Side-chain swaps in a nanobody against a GFA family protein

The target was a GFA family protein from unclassified Defluviimonas.

Target sequence: MRYEAEVFLHNGYICPCTICQRSTGQPAEITVLIRAGTLRYLKDEPKYYVSSADGKRGFCGTCRSRIVWQALRPDDDWLTNLTVGTLDRPGEVRVTRHIYADTQLP

Starting nanobody, numbered sequentially like the target: EVQLVESGGGLVQPGGSLRLSCAASGRTSSLEGMAWFRQAPGQEREFVAGIAIIVGKILYADSVRGRFTNSRDNSKNTLYLQMNSLRAEDTAVYYCAALAPLYFRSLRNRDDYDYWGQGTLVTVSS

The predicted pose of the binder on its target:
Amino acid sequence: MRYEAEVFLHNGYICPCTICQRSTGQPAEITVLIRAGTLRYLKDEPKYYVSSADGKRGFCGTCRSRIVWQALRPDDDWLTNLTVGTLDRPGEVRVTRHIYADTQLP
Amino acid sequence: EVQLVESGGGLVQPGGSLRLSCAASGRTSSLEGMAWFRQAPGQEREFVAGIAIIVGKILYADSVRGRFTNSRDNSKNTLYLQMNSLRAEDTAVYYCAALAPLYFRSLRNRDDYDYWGQGTLVTVSS
């Protein structure tokens, strides 16, 4: 899986919601906001599933890594996030947002 | 905490124009969206226009598209609504709202907004 996008490096998110926990098998998912419309898949495309009323999640069909979260409604397409662990340089992302904190693990 | 202060409301004739301003202050770095809503007497507060601050996406209600322009000055943390070709049906109290999400949020959904201003009255009347 190869892709490119314009990333907002200071808009990293940590989400410990139960969907994020179950979909990753981890205490939380860490993602980064991208500029909508700049995501291009260069090799393979992710497989998607509708994961909630508001969003769909994409994963690599080969390695099963979670790649992307994207809002379902076009009006909300400004909410497109990539998983930080699938970036070439994940250490450049600054996590500045903590959403769904009420379900976070100790 | 974020405070929102609207200004620019008033009385205007049909076909006229007004420009509303909403100044945001406080911990504004957490904001991801700002919007205008309006409420006429006896009606529910309805979406008018919104902006996703980080990415710059702008949305309009169908009833105002082409007549209203939503914009934001990031250096001043100020949201503007330029209202042209005003009609009597645009008469309402206009509210500024801001989104600093603890959860997933939609720009159009009034129940998702965390901060609200006090409102500014726009009256369109002969």

All structures and binding effects described here were computed, not measured.

Trial 1. The starting nanobody, the first reference, received S29->H, L59->Y and F104->A. Its S29 backbone had hydrogen-bonded to target R97, and its L59 had touched target D75. In CDR3, F104 had lain against target D54, W69, D76 and L79, its backbone bonded to target Y100. Bearing these swaps, the binder was predicted to bind far less strongly. No reliable complex emerged. Alanine may have been too short for position 104, though the other swaps could have contributed.

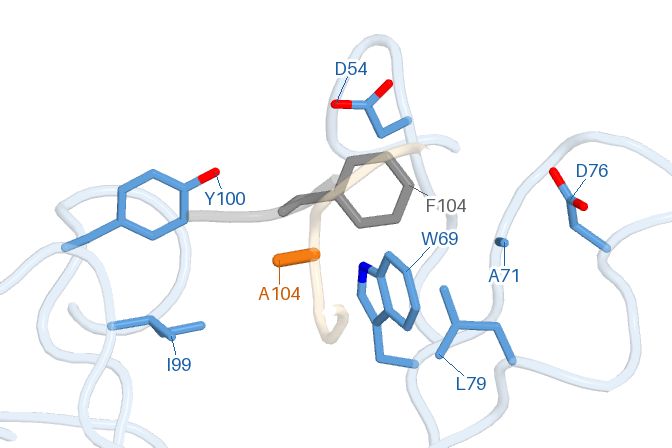
F104->A near target D54, W69, D76 and L79, with the old side chain gray, the new one orange and target residues blue. Each close-up shows one of several predicted models, with close polar atoms joined by dashes; only those that persist from model to model count as bonds in the text.

Trial 2. The swaps were I54->N, F104->V and L107->K. Binder I54 had touched target F8, N11 and L33, binder L107 had touched target W78, and binder F104 had its starting contacts. With these swaps, the complex was expected to form far less readily. The binder could not be placed with confidence. Polar side chains facing largely hydrophobic surfaces were a plausible cause, as was the shorter reach at 104.

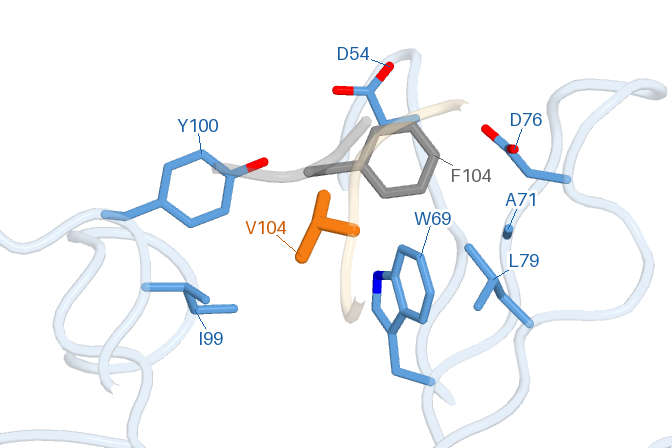
F104->V near target D54, W69, L79 and Y100.

Trial 3. CDR3 received P101->I and Y103->W. The proline had only grazed target I99, while the tyrosine had touched target Y100 and hydrogen-bonded to target D102. The change helped predicted binding, and this design became the reference. The binder shifted, setting I101 against target Y13, R97 and I99, and W103 among target strand residues Y13, C15, E29, T31, W69, N81 and I99. The backbone bond to target R97 passed from binder S29 to S30. Together, the larger side chains probably buried more of the strand surface.

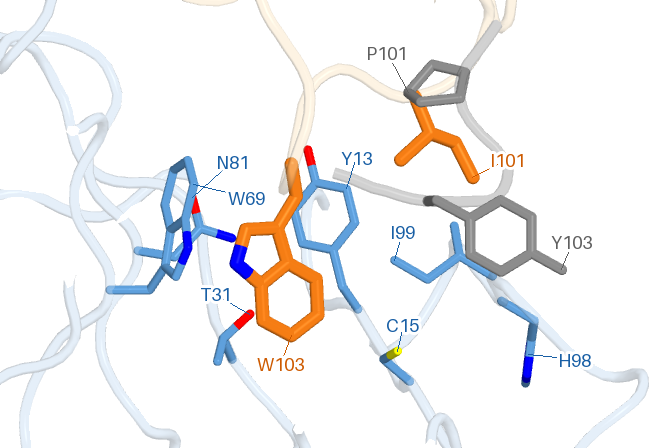
Y103->W and P101->I near target Y13, T31, W69 and I99, with the old binder laid onto the new pose.

Trial 4. Next came L59->Y and F104->V. In the shifted pose, binder L59 had touched target W78, and binder F104 had met target C15, C20, W69, I99 and Y100. Bearing this pair, the binder was predicted to bind far less strongly. There was no dependable pose to inspect. A short, branched valine may have suited 104 poorly, but tyrosine at 59, also present in trial 1, remained a suspect.

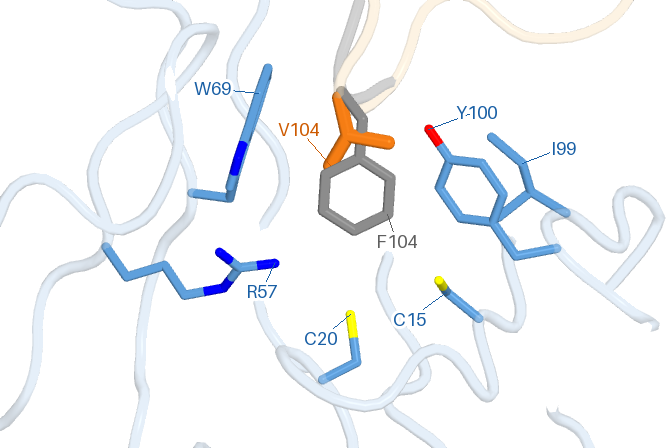
F104->V near target C15, C20, W69 and Y100.

Trial 5. The binder received L59->F in CDR2 and L102->M in CDR3. Both leucines had touched target W78, and the second also target L79. With these swaps, the complex was expected to form less readily. The new residues kept those partners, and binder F59 added target D75. Elsewhere, despite other gains, binder S30 lost its backbone bond to target R97 and binder R108 its salt bridge to target D76. Those losses may have outweighed the added packing.

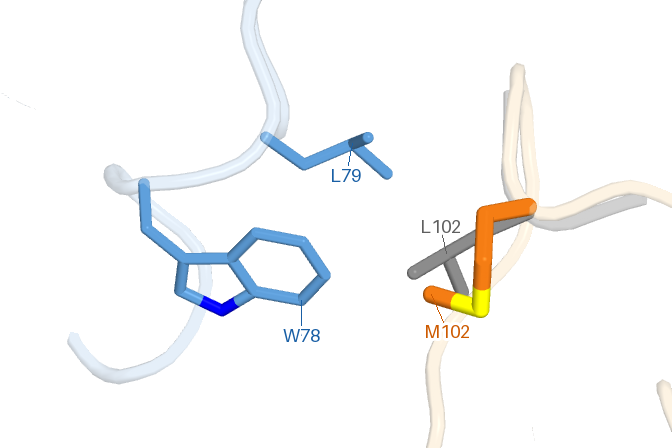
L102->M beside target W78 and L79.

Trial 6. This trial paired W103->Y with S106->Y. Binder W103 had spanned the target's strands, whereas binder S106 had only brushed target D54 and D76. The change hurt predicted binding badly. No trustworthy pose was found. Tyrosine probably covered less of the strands than tryptophan's double ring, and a bulky residue at 106 may have crowded the nearby target loops.

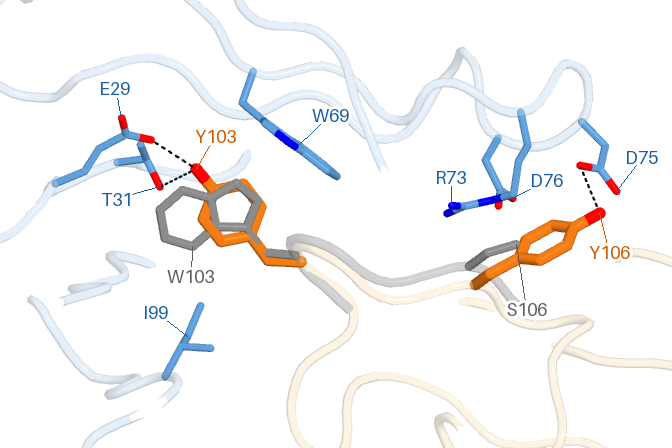
W103->Y and S106->Y near target T31, W69, D76 and I99.

Trial 7. The swaps were S30->R, E32->D and R105->K. The binder's S30 backbone had bonded to target R97, its E32 had hydrogen-bonded to target Y13 and formed a salt bridge with target R97, and its R105 had grazed target L79. Bearing these swaps, the binder was predicted to bind about as strongly, and the reference stood. Binder D32 kept the hydrogen bond and salt bridge, and K105 stayed peripheral. Binder R30 added a bond to the backbone of target T96, perhaps offset by repulsion from target R97.

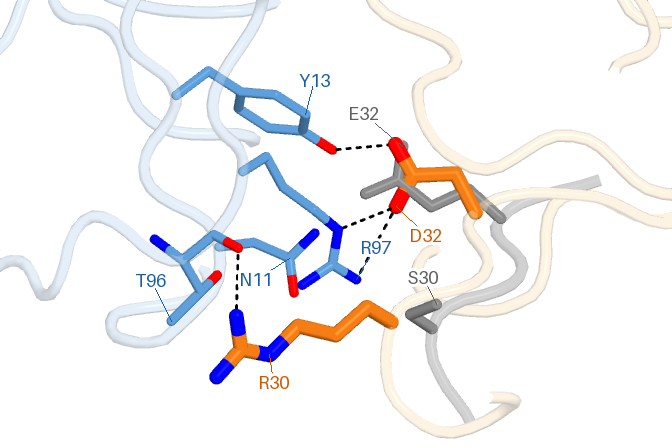
E32->D and S30->R near target Y13, T96 and R97.

Trial 8. Here E32->D and R105->K came with F104->Q. Binder E32 had engaged target Y13 and R97, binder R105 had skimmed target L79, and binder F104 had met target C15, C20, W69, I99 and Y100. With these swaps, the complex was expected to form far more readily, and the design became the reference. Binder Q104 stayed against target W69 and hydrogen-bonded to target R57. Since the other two swaps had belonged to the neutral set in trial 7, glutamine was the likeliest contributor. Unlike alanine or valine, it offered both reach and an amide oxygen to accept a bond from arginine.

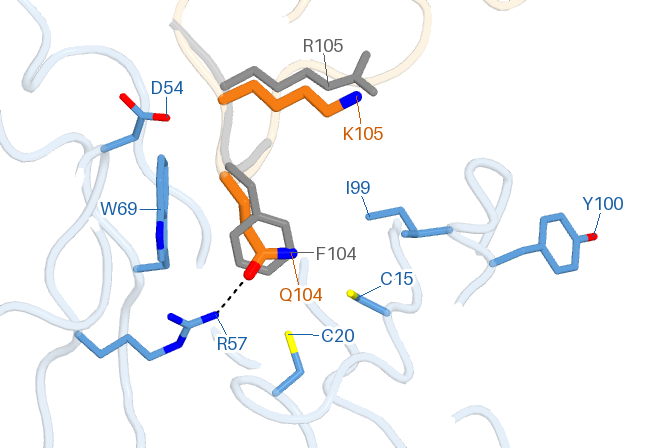
F104->Q and R105->K near target D54, R57 and W69.

Trial 9. The binder received S30->R, L59->A and D114->N. Its S30 backbone had bonded to target R97, its L59 had touched target W78, and its D114 had no lasting partner. The change helped predicted binding, and all three swaps entered the reference. Binder R30 again added a bond to the backbone of target T96, binder A59 only skimmed target D76, and binder N114 stayed unengaged. Binder K57 also gained contact with target A36. The contacts did not single out a cause, especially as S30->R had appeared in a neutral set before.

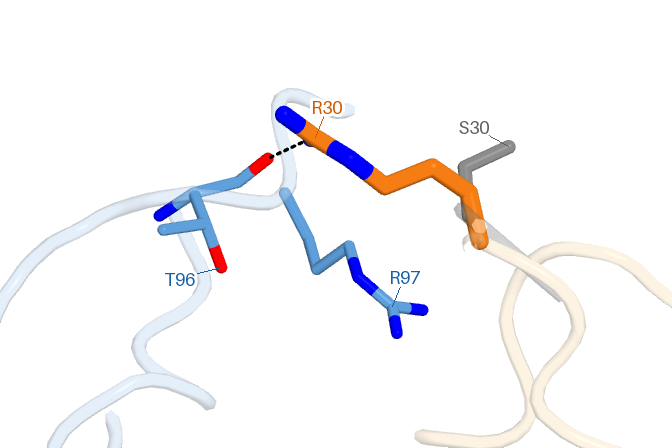
S30->R beside target T96 and R97.

Trial 10. The swaps were D32->S, A59->V and S106->T. Binder D32 had linked target Y13 and R97, binder A59 had skimmed target D76, and binder S106 had rested against target D54. Bearing these swaps, the binder was predicted to bind far less strongly. Its S32 hydrogen-bonded to target R97 but lost the salt bridge and target Y13. Its V59 reached target W78 and its T106 kept target D54, yet its W103 left target T31, W69 and N81. Losing the carboxylate and unseating the tryptophan probably both mattered.

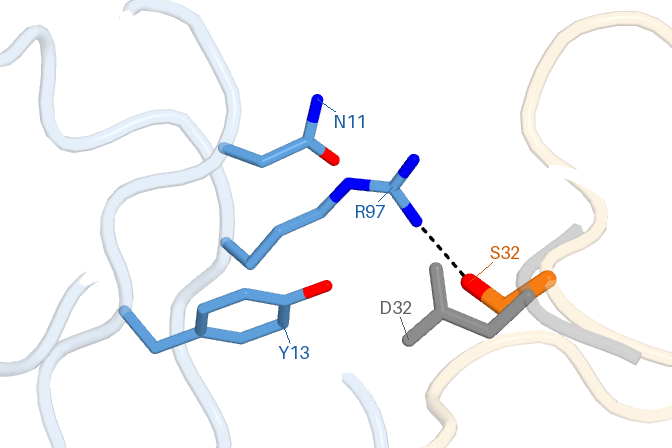
D32->S near target N11, Y13 and R97.

Trial 11. Next came L31->D and R108->Y. Binder L31 had grazed target R97, while binder R108 had formed a salt bridge with target D76 and lain against the like-charged target R73. With these swaps, the complex was expected to form less readily. Binder D31 found no stable partner. Binder Y108 touched target R73 and hydrogen-bonded to target D76, which may have been a poor exchange for the charge pair.

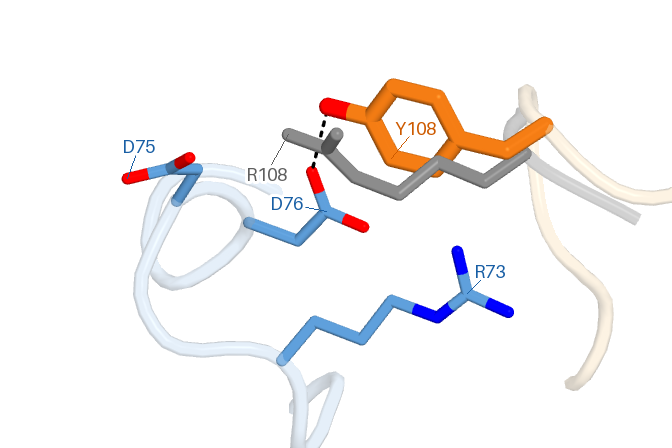
R108->Y near target R73, D75 and D76.

Trial 12. CDR3 received L102->V, W103->M and S106->A. The old residues had contacted target L79, the target's strands and target D54, respectively. The change hurt predicted binding severely. The modelled complex was too uncertain to read. Every swap removed bulk, and a flexible methionine seemed unlikely to replace a broad, flat indole ring.

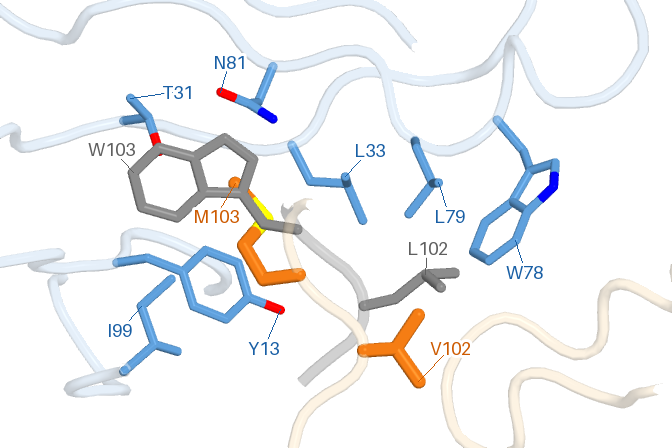
W103->M and L102->V near target Y13, T31, L79 and N81.

Trial 13. This trial paired D32->W with W103->N. Binder D32 had bonded to target Y13 and R97, and binder W103 had shared target Y13 while covering the neighbouring strand surface. Bearing this pair, the binder was predicted to bind far less strongly. No convincing placement emerged. One swap removed a charge and the other a large nonpolar surface, so either could have been responsible.

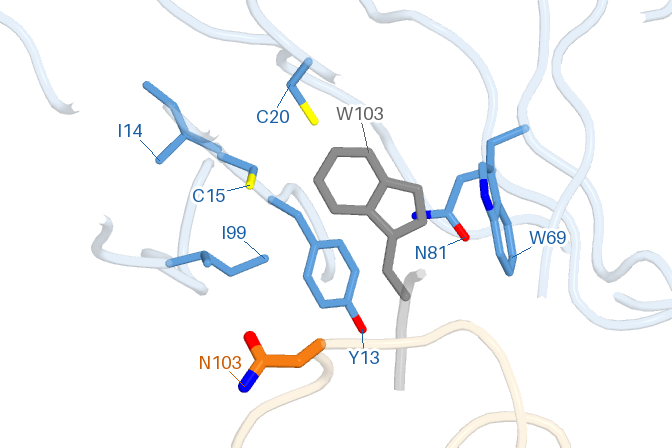
W103->N near target Y13, C15, W69 and I99, with the variant laid onto the earlier design's pose.

Trial 14. The swaps were I101->D, W103->Y and K105->R. Binder I101 had touched target Y13, R97 and I99, binder W103 had covered the strands, and binder K105 had brushed target D54, W69 and L79. With these swaps, the complex was expected to form less readily. Binder Y103 hydrogen-bonded to target T31 but missed target C15 and E29, while binder R105 stayed marginal. Binder D101 formed a salt bridge with target R97, and binder D32 lost both target R97 and Y13. The new acid may simply have displaced the existing one.

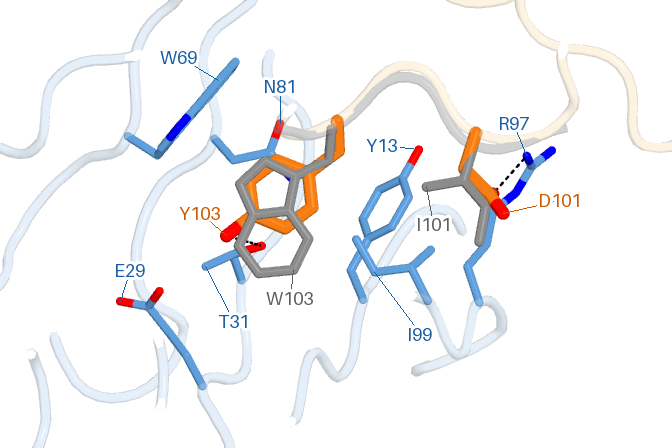
W103->Y and I101->D near target Y13, T31, R97 and I99.

Trial 15. The binder received A52->L, L102->S and R108->E. Its A52 had touched target W78, its L102 had touched target L79, and its R108 had paired with target D76. The change hurt predicted binding greatly. Without a credible pose, the reasons remained guesses: crowding at target W78, lost hydrophobic contact at target L79, or repulsion between the glutamate and target D75 and D76.

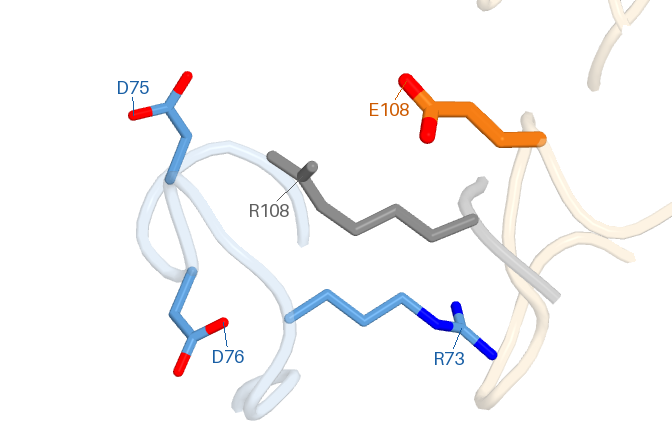
R108->E near target R73, D75 and D76.

Trial 16. The swaps were D32->Y and W103->Y. Binder D32 had held target Y13 and R97, and binder W103 had lain across the strands. Bearing both tyrosines, the binder was predicted to bind far less strongly. Its Y32 hydrogen-bonded to target R97 but lost the salt bridge and target Y13, and its Y103 kept only target Y13, C15 and I99. Binder R30 also lost its bond to target T96. The charge pairing and the strand packing had probably weakened together.

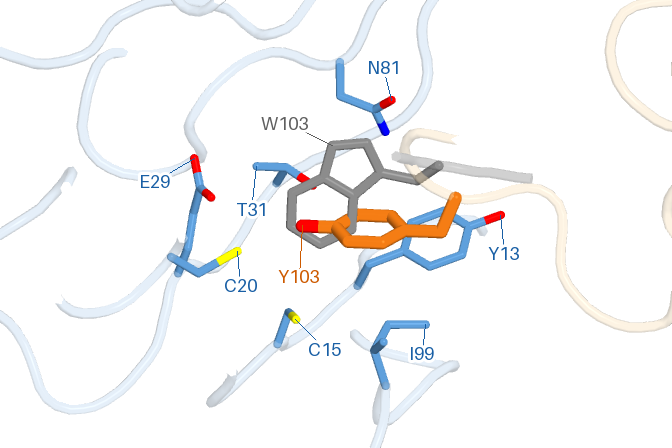
W103->Y near target Y13, C15, T31 and I99.

The best design was the reference from trial 9, carrying S30->R, E32->D, L59->A, P101->I, Y103->W, F104->Q, R105->K and D114->N. It was predicted to bind far better than the starting nanobody, through a confidently modelled interface.

Final sequence: EVQLVESGGGLVQPGGSLRLSCAASGRTSRLDGMAWFRQAPGQEREFVAGIAIIVGKIAYADSVRGRFTNSRDNSKNTLYLQMNSLRAEDTAVYYCAALAILWQKSLRNRDDYNYWGQGTLVTVSS

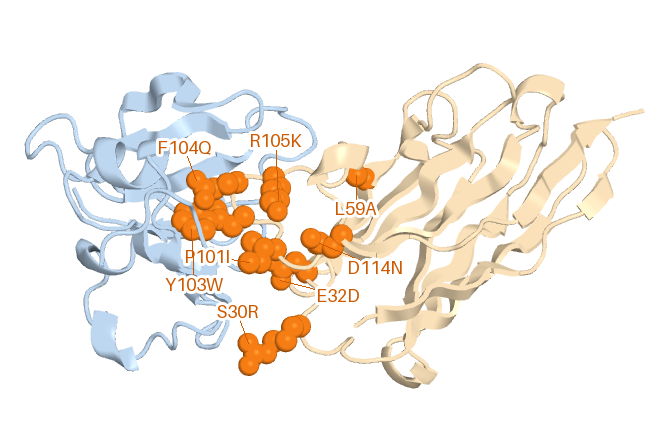
The whole final complex, with the target pale blue, the binder pale orange and side chains that differ from the start as orange spheres.

The predictions favored a binder that covered the target's strands with large hydrophobic side chains and placed matched polar groups beside them. Tryptophan at binder 103 and isoleucine at 101 supplied the cover around target Y13 and I99. Glutamine at binder 104 reached target R57, and an acid at binder 32, either aspartate or glutamate, linked target Y13 and R97. Around this core, binder R108 paired with target D76, binder R30 bonded to target T96 and R97, and the nonpolar binder residues A52, I54, L102 and L107 met target F8, L33, W78 and L79.

The predictions disfavored designs with a smaller residue at binder 103, alanine or valine at 104, an uncharged residue at 32, a competing acid at 101, an aromatic ring at 59, or tyrosine or glutamate at 108. Because each of those swaps came with others, the warnings that recurred, at 103, 104, 32 and 59, carried more weight than the rest.